Substitutions in a minibinder against a Bacillota GP-PDE protein

The target was a GP-PDE domain-containing protein from Bacillota.

Target sequence: MDTKITLTAHRGYRQKFPENTMISFREALKLDIDSIETDVRMTNDHQIVVIHDQTLQRTTDKEGHVCDRSLAEVREADAGIKFGEQFKGEKVPMLTELLELLKDRKDVKLLLELKDYPEEYGNFAYASCEESLRLCKEYGVWGKDRLTIITFSTALCAWIRRKHAGEDITIHGFYPKVKMKGSDLDDPYKYIDEVCIFSTDSGVYPDGRPSWRTVGSSFEDDKLIYDTFKMMGIKPCVYYSWNTDEKLYERCAKLGAIGFTCDDAYTCGKILDKLGLRKLKNKD

Starting binder sequence: MTKLQKARKKKVDFDVKLLNESWAKYGKTGDFEEFKEKVLAVWKKVSKKLDKRIEILEKETGVKDDH

All the structures and binding effects described here were predicted by computation, and none was measured.

1. The first candidate combined D15→P, V16→A, V39→L and V63→I. In the binder's first helix, D15 hydrogen-bonded to target Y175, and V16 lay against target D221, L224 and I225. V39, in the second helix, touched target T228, while V63 in the tail had no lasting partner. Versus the starting design, our incumbent, this candidate was predicted to bind worse. It could not be placed reliably on the target. Proline disrupts helices and alanine fills less space than valine, but no single substitution could be blamed.

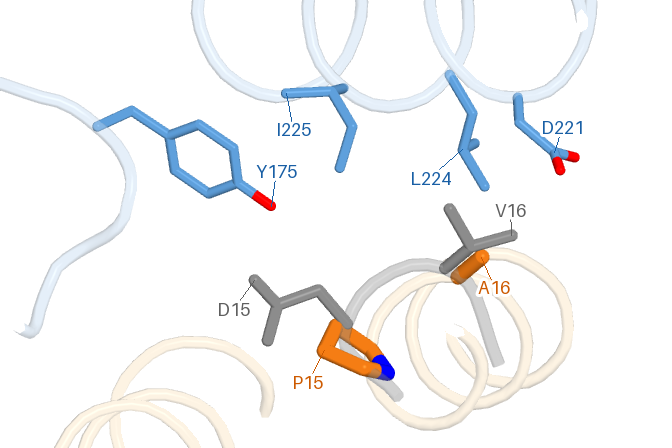
V16→A and D15→P overlaid on the earlier design's pose near target Y175, D221, L224 and I225, with old side chains gray, new ones orange and target residues blue. Each close-up shows one of several predicted models, with close polar atoms joined by dashes; the description keeps to bonds found in a majority of the models.

2. Next came L4→M, near the start of the first helix, where leucine had no regular contact with the target. Predicted engagement of the target waned. No dependable pose emerged, and the contacts offered no explanation for so conservative a swap mattering.

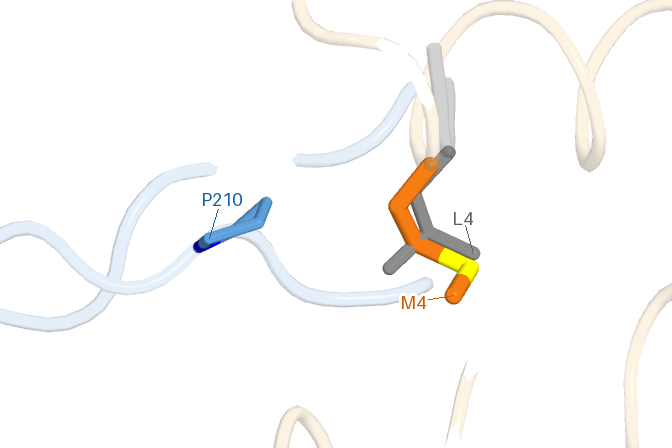
L4→M, shown with target P210.

3. L4→A shortened that same unengaged leucine to a methyl group. Once this was done, the binder was expected to grip more loosely than the incumbent. Its placement was uncertain. Alanine suits helices, so a simple loss of helix propensity seemed an unlikely cause.

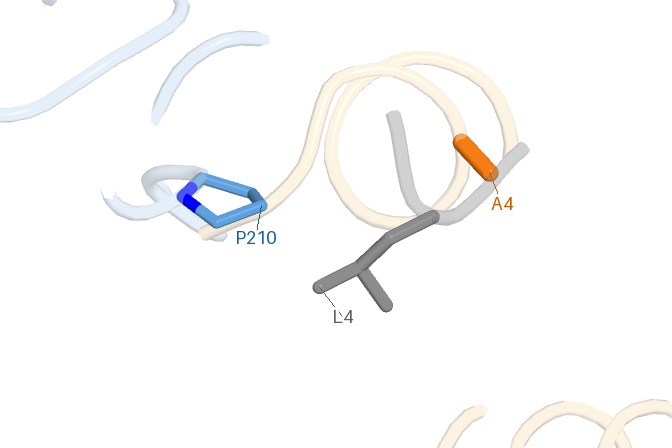
L4→A overlaid on the earlier design's pose, with target P210.

4. This candidate carried L19→N, N20→Q, K44→F and D51→Q. In the first helix, L19 rested on target L224 and T228, and N20 grazed L224. Farther along the binder, K44 met target D187 and D51 met target V178. With these introduced, the modelled complex was weaker. Its geometry was unresolved. Losing a greasy contact at 19, or a positive charge near an aspartate at 44, could each have contributed.

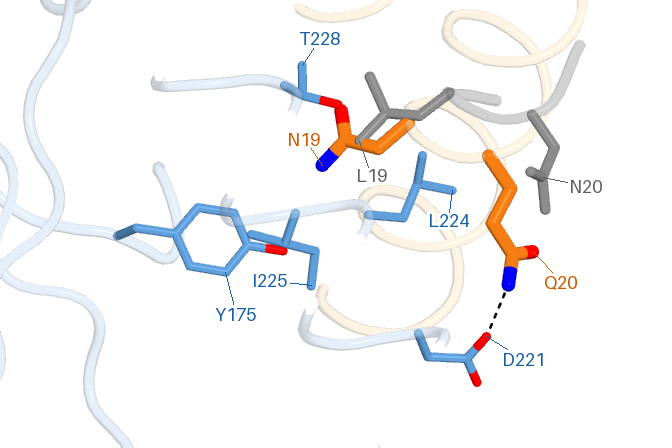
L19→N and N20→Q, with target Y175, D221, L224, I225 and T228.

5. V16→N changed only the valine that sat against D221, L224 and I225 on a target helix. Against the incumbent, it was predicted to bind less well. There was no trustworthy pose to inspect, but asparagine probably suited this largely hydrophobic patch poorly, since its amide needs hydrogen-bond partners when it leaves water.

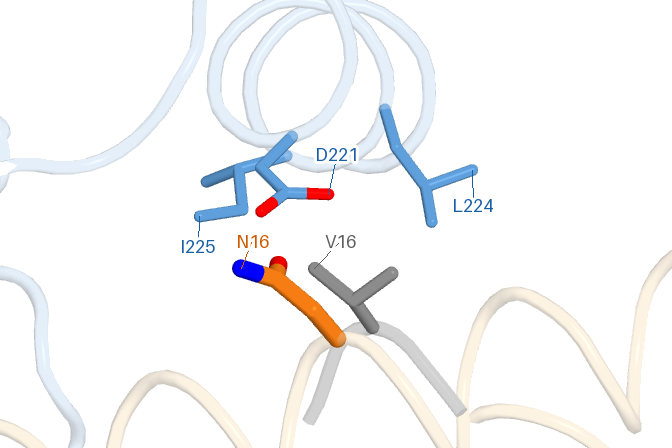
V16→N, with target D221, L224 and I225.

6. L19→N was then made alone, replacing the leucine that covered target L224 and T228. Computed engagement fell off, and the binder found no well-defined position. This substitution was therefore enough to do harm without its companions from candidate 4. As at position 16, the likely cost was putting a polar amide on a nonpolar surface.

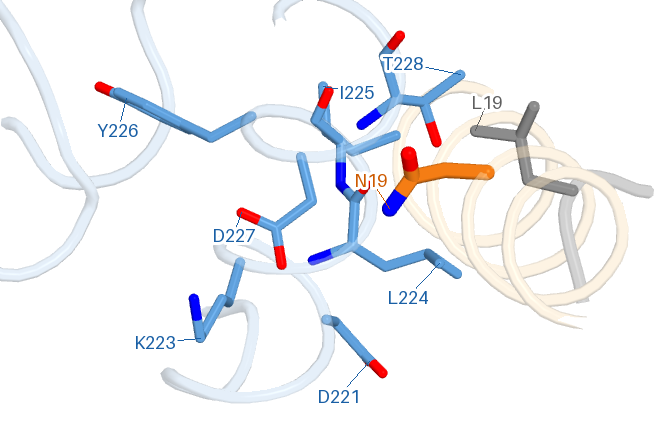
L19→N overlaid on the earlier design's pose, with target residues including L224, I225, D227 and T228.

7. Here Q5→N, D15→G, K36→R and D66→E came together. Q5 brushed target G203, S211 and T214, D15 bonded to target Y175, and K36 lay along target M231 and M232. In the binder's tail, D66 formed salt bridges with target R11 and R14 and hydrogen bonds with Y239. The predicted grip was looser than the incumbent's, with no reliable structure. Both charge-preserving swaps altered side-chain reach, and glycine removed a hydrogen-bonding group while making the helix more flexible. Their effects could not be separated.

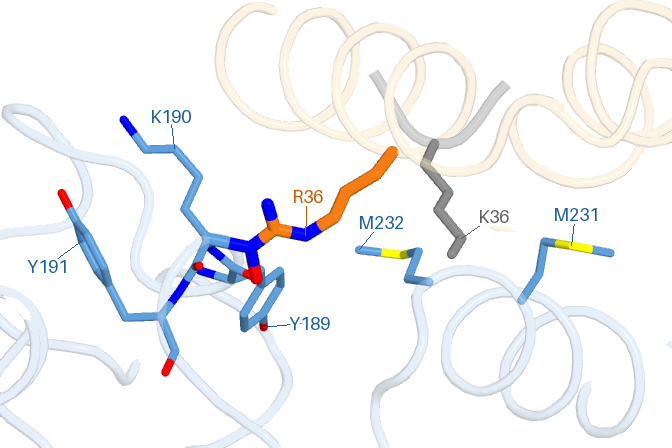
K36→R, with target Y189, K190, Y191, M231 and M232.

8. L4→G removed the side chain from a position with no persistent target partner. The complex came out weaker in the prediction, and its arrangement was in doubt. Glycine can fray a helix, but that would not account for methionine and alanine also losing. The preference for leucine remained unexplained.

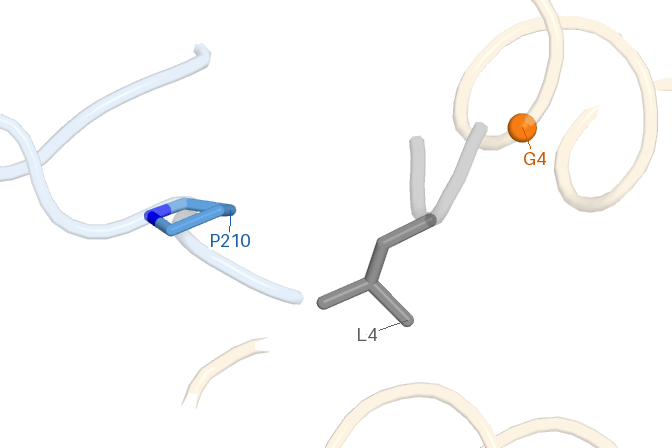
L4→G overlaid on the earlier design's pose, with target P210.

9. This candidate joined D15→Y and L19→N, at the contacts with target Y175 and L224, to D66→I and H67→R in the tail. D66 paired with target R11 and R14. H67 hydrogen-bonded to target E113 and, through a backbone bond, to H52, while nestling among I150, F152, F174 and Y239. Versus the incumbent, predicted binding was worse, and no pose was convincing. The tail lost an acid and a compact ring, but L19→N had already lost on its own, so this said little about the tail.

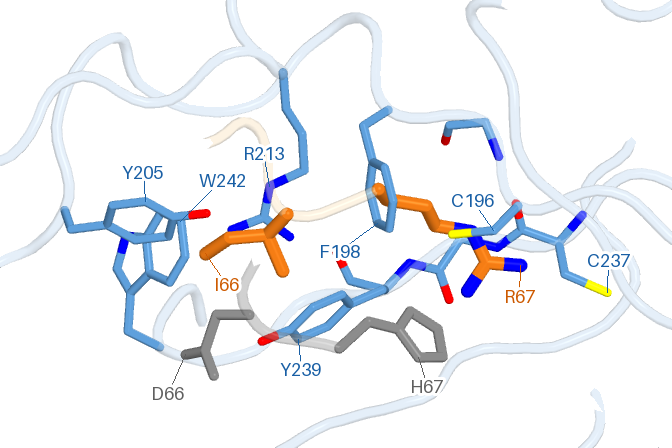
H67→R and D66→I overlaid on the earlier design's pose, with target residues including F198, Y205, R213 and Y239.

10. V12→L added one carbon to a first-helix residue that touched V215 in a target loop. Predicted engagement persisted essentially unchanged. The leucine reached target S217 and I225 instead, while binder D15 lost its packing against Y175 and binder V16 lost I225. The gains and losses seemed to cancel, and valine was retained.

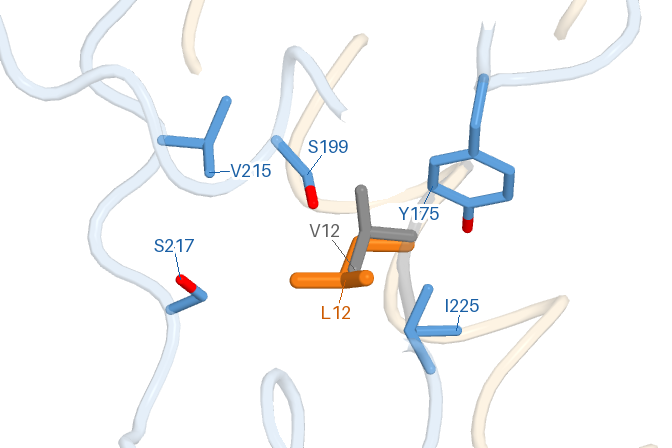
V12→L, with target Y175, S199, V215, S217 and I225.

11. L4→F, L19→F, L40→I and K64→R were made together. L4 had no regular partner, L19 sat on target L224 and T228, L40 touched target M232, and K64 skimmed target Y205. The resulting binder was expected to hold on more loosely than the incumbent. It could not be positioned with confidence. An aromatic ring may have been too bulky at 19, though any of the other substitutions could have been responsible.

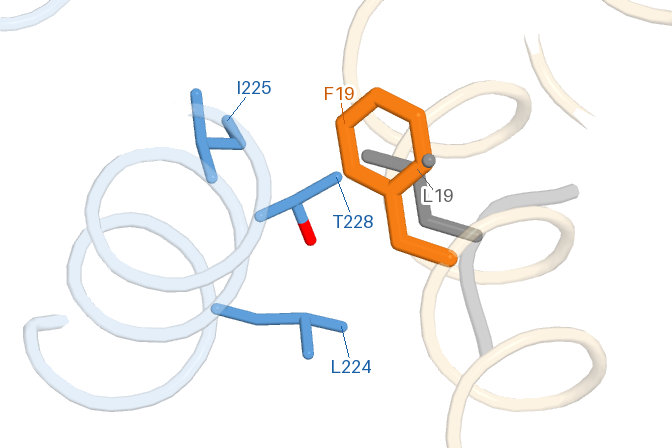
L19→F, with target L224, I225 and T228.

12. The next set was Q5→L, L19→Y, V39→R and D66→A. Q5 lightly met the target near S211, L19 and V39 both touched target T228, and D66 held the salt bridges to target R11 and R14. With these in place, the computed complex was weaker and its pose unsettled. Two larger side chains may have crowded T228, and alanine could not pair with arginine, but neither idea was tested alone.

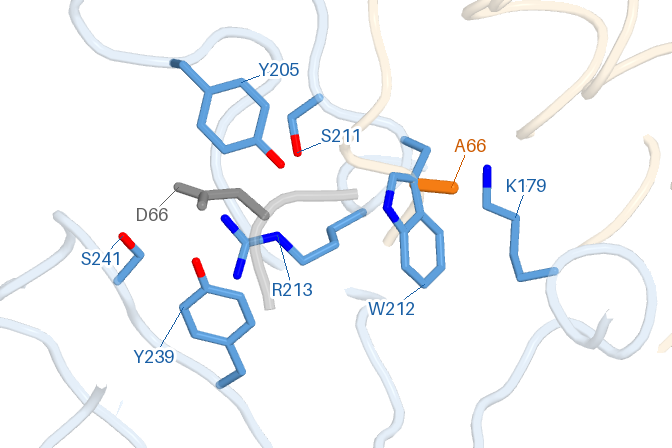
D66→A overlaid on the earlier design's pose, with target residues including Y205, W212, R213 and Y239.

13. This candidate brought D15→N, F32→L, K36→R and V63→A. D15 bonded to target Y175, F32 and K36 in the second helix both lay against target M231, with K36 also reaching M232, and V63 had no steady partner. Compared with the incumbent, it was predicted to bind worse. No credible pose was available. Neutralizing the aspartate or reducing the cover over M231 might have mattered, although each change was chemically modest.

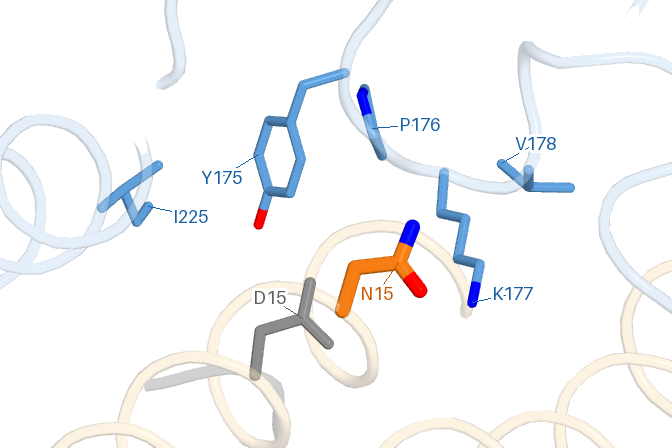
D15→N, with target Y175, P176, K177, V178 and I225.

14. Then came Q5→L, D15→R, L40→N and K44→R. The original residues respectively grazed the target around S211, bonded to Y175, touched M232 and met D187. Modelled engagement weakened, leaving the binder's position unclear. Charge reversal at 15 was one possible cause. Every candidate that had replaced D15 had lost, but always with other substitutions present.

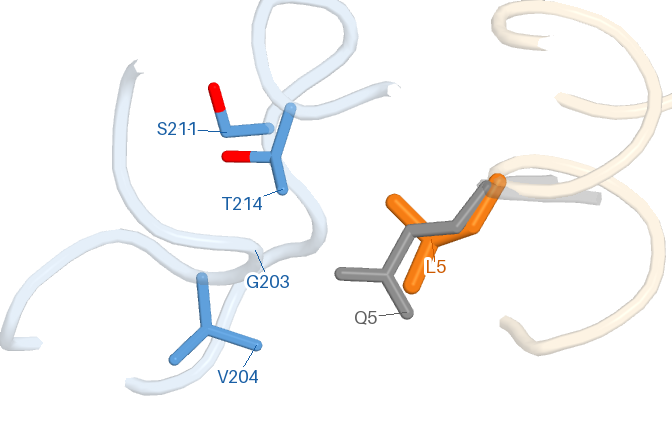
Q5→L overlaid on the earlier design's pose, with target G203, V204, S211 and T214.

15. R8→F replaced a first-helix arginine that leaned on target W212 and sat close to the like charge of target K179. Once it was made, the binder was predicted to grip far more tightly than the incumbent. The phenylalanine settled among target P176, K179, F198, W212 and V215, and binder K11 gained a contact with P176. The ring probably helped both by removing repulsion and by filling a largely hydrophobic pocket. The gain came despite the loss of salt bridges from binder D65 to target K179 and from D66 to R14. This candidate became the incumbent.

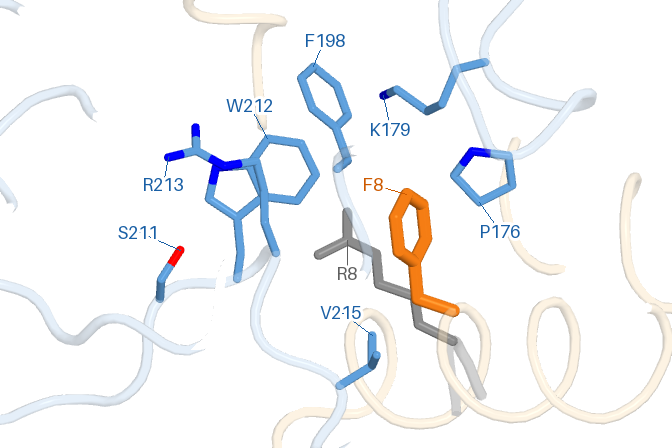
R8→F, with target residues including P176, K179, F198, W212 and V215.

16. On that background came K11→Y, K38→G, L40→R and K64→Y. K11 touched target P176 and L40 touched target M232, while neither K38 nor K64 now had a lasting contact. When these were introduced, the predicted complex was much tighter. Y11 lay against target V178, R40 kept the contact with M232, Y64 just reached W212, and G38 remained unengaged. Elsewhere, binder T2 gained target P210 and W23 gained D227, while a few second-helix contacts were lost. Tyrosine may have covered V178 well, and arginine's aliphatic stem could have stood in for leucine, but the credit belonged to the group. All four were carried into the new incumbent.

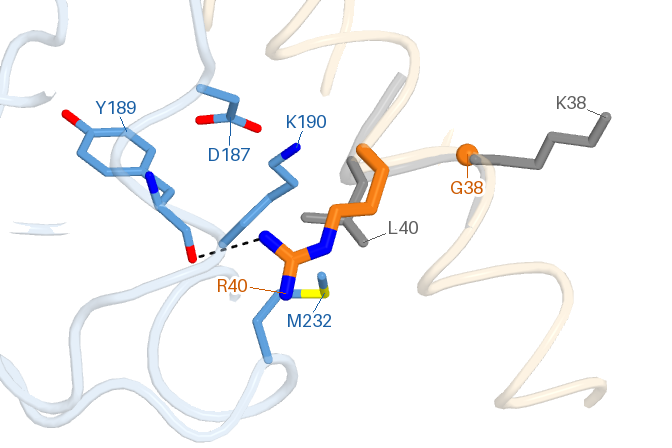
L40→R and K38→G, with target D187, Y189, K190 and M232.

17. W43→F shrank a second-helix ring that lay among target Y189, F229, M232 and I234, at a position with a backbone hydrogen bond to target K177. Versus the incumbent, it was predicted to bind about equally well. Phenylalanine kept that bond and the contacts with Y189 and F229, but no longer reached M232 or I234. Binder N20 also lost target L224, and D66 lost a salt bridge with target R213. The retained aromatic contacts apparently sufficed, but with no gain, tryptophan stayed.

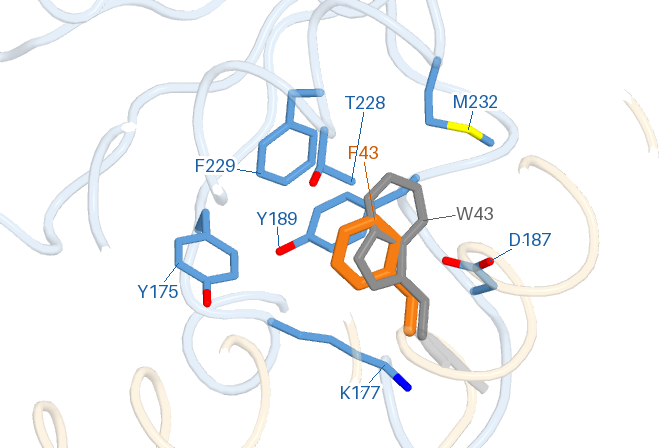
W43→F, with target residues including K177, Y189, F229 and M232.

The best design overall was candidate 16, carrying R8→F, K11→Y, K38→G, L40→R and K64→Y. It had a confidently modelled interface and was predicted to bind far better than the start.

Final binder sequence: MTKLQKAFKKYVDFDVKLLNESWAKYGKTGDFEEFKEGVRAVWKKVSKKLDKRIEILEKETGVYDDH

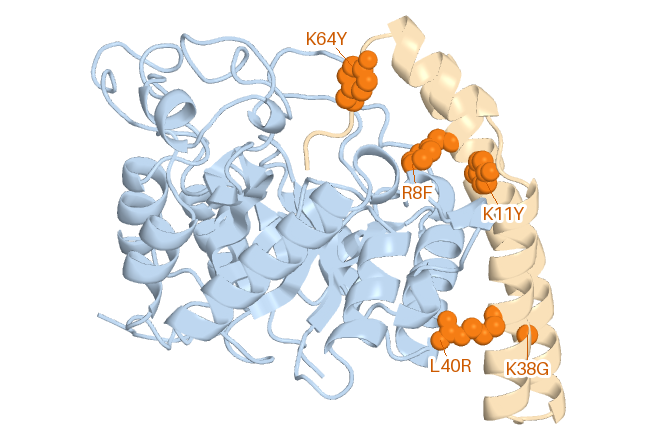
The whole final complex, with the target pale blue, the binder pale orange and the side chains that differ from the start as orange spheres.

So what did this target want? The predictions most clearly favored an aromatic ring at binder position 8, against target P176 and W212, over a positive charge beside K179. They favored valine at 16 and leucine at 19 along the target helix bearing L224, I225 and T228, where asparagine was a residue to avoid. Position 12 accepted valine or leucine, and position 43 accepted either tryptophan or phenylalanine against target Y189 and F229. Y11, G38, R40 and Y64 were favored as a set. Leucine was best left at 4, for reasons the contacts did not settle.

The final model also drew on binder W23, F32 and F35 around target M231, on D15 bonded to target Y175, and on E58 paired with target K179. In the tail, D66 paired with target R213, and H67 bonded to target E113 within an aromatic pocket. None of these was changed alone, so the case for keeping them rested mainly on their modelled contacts.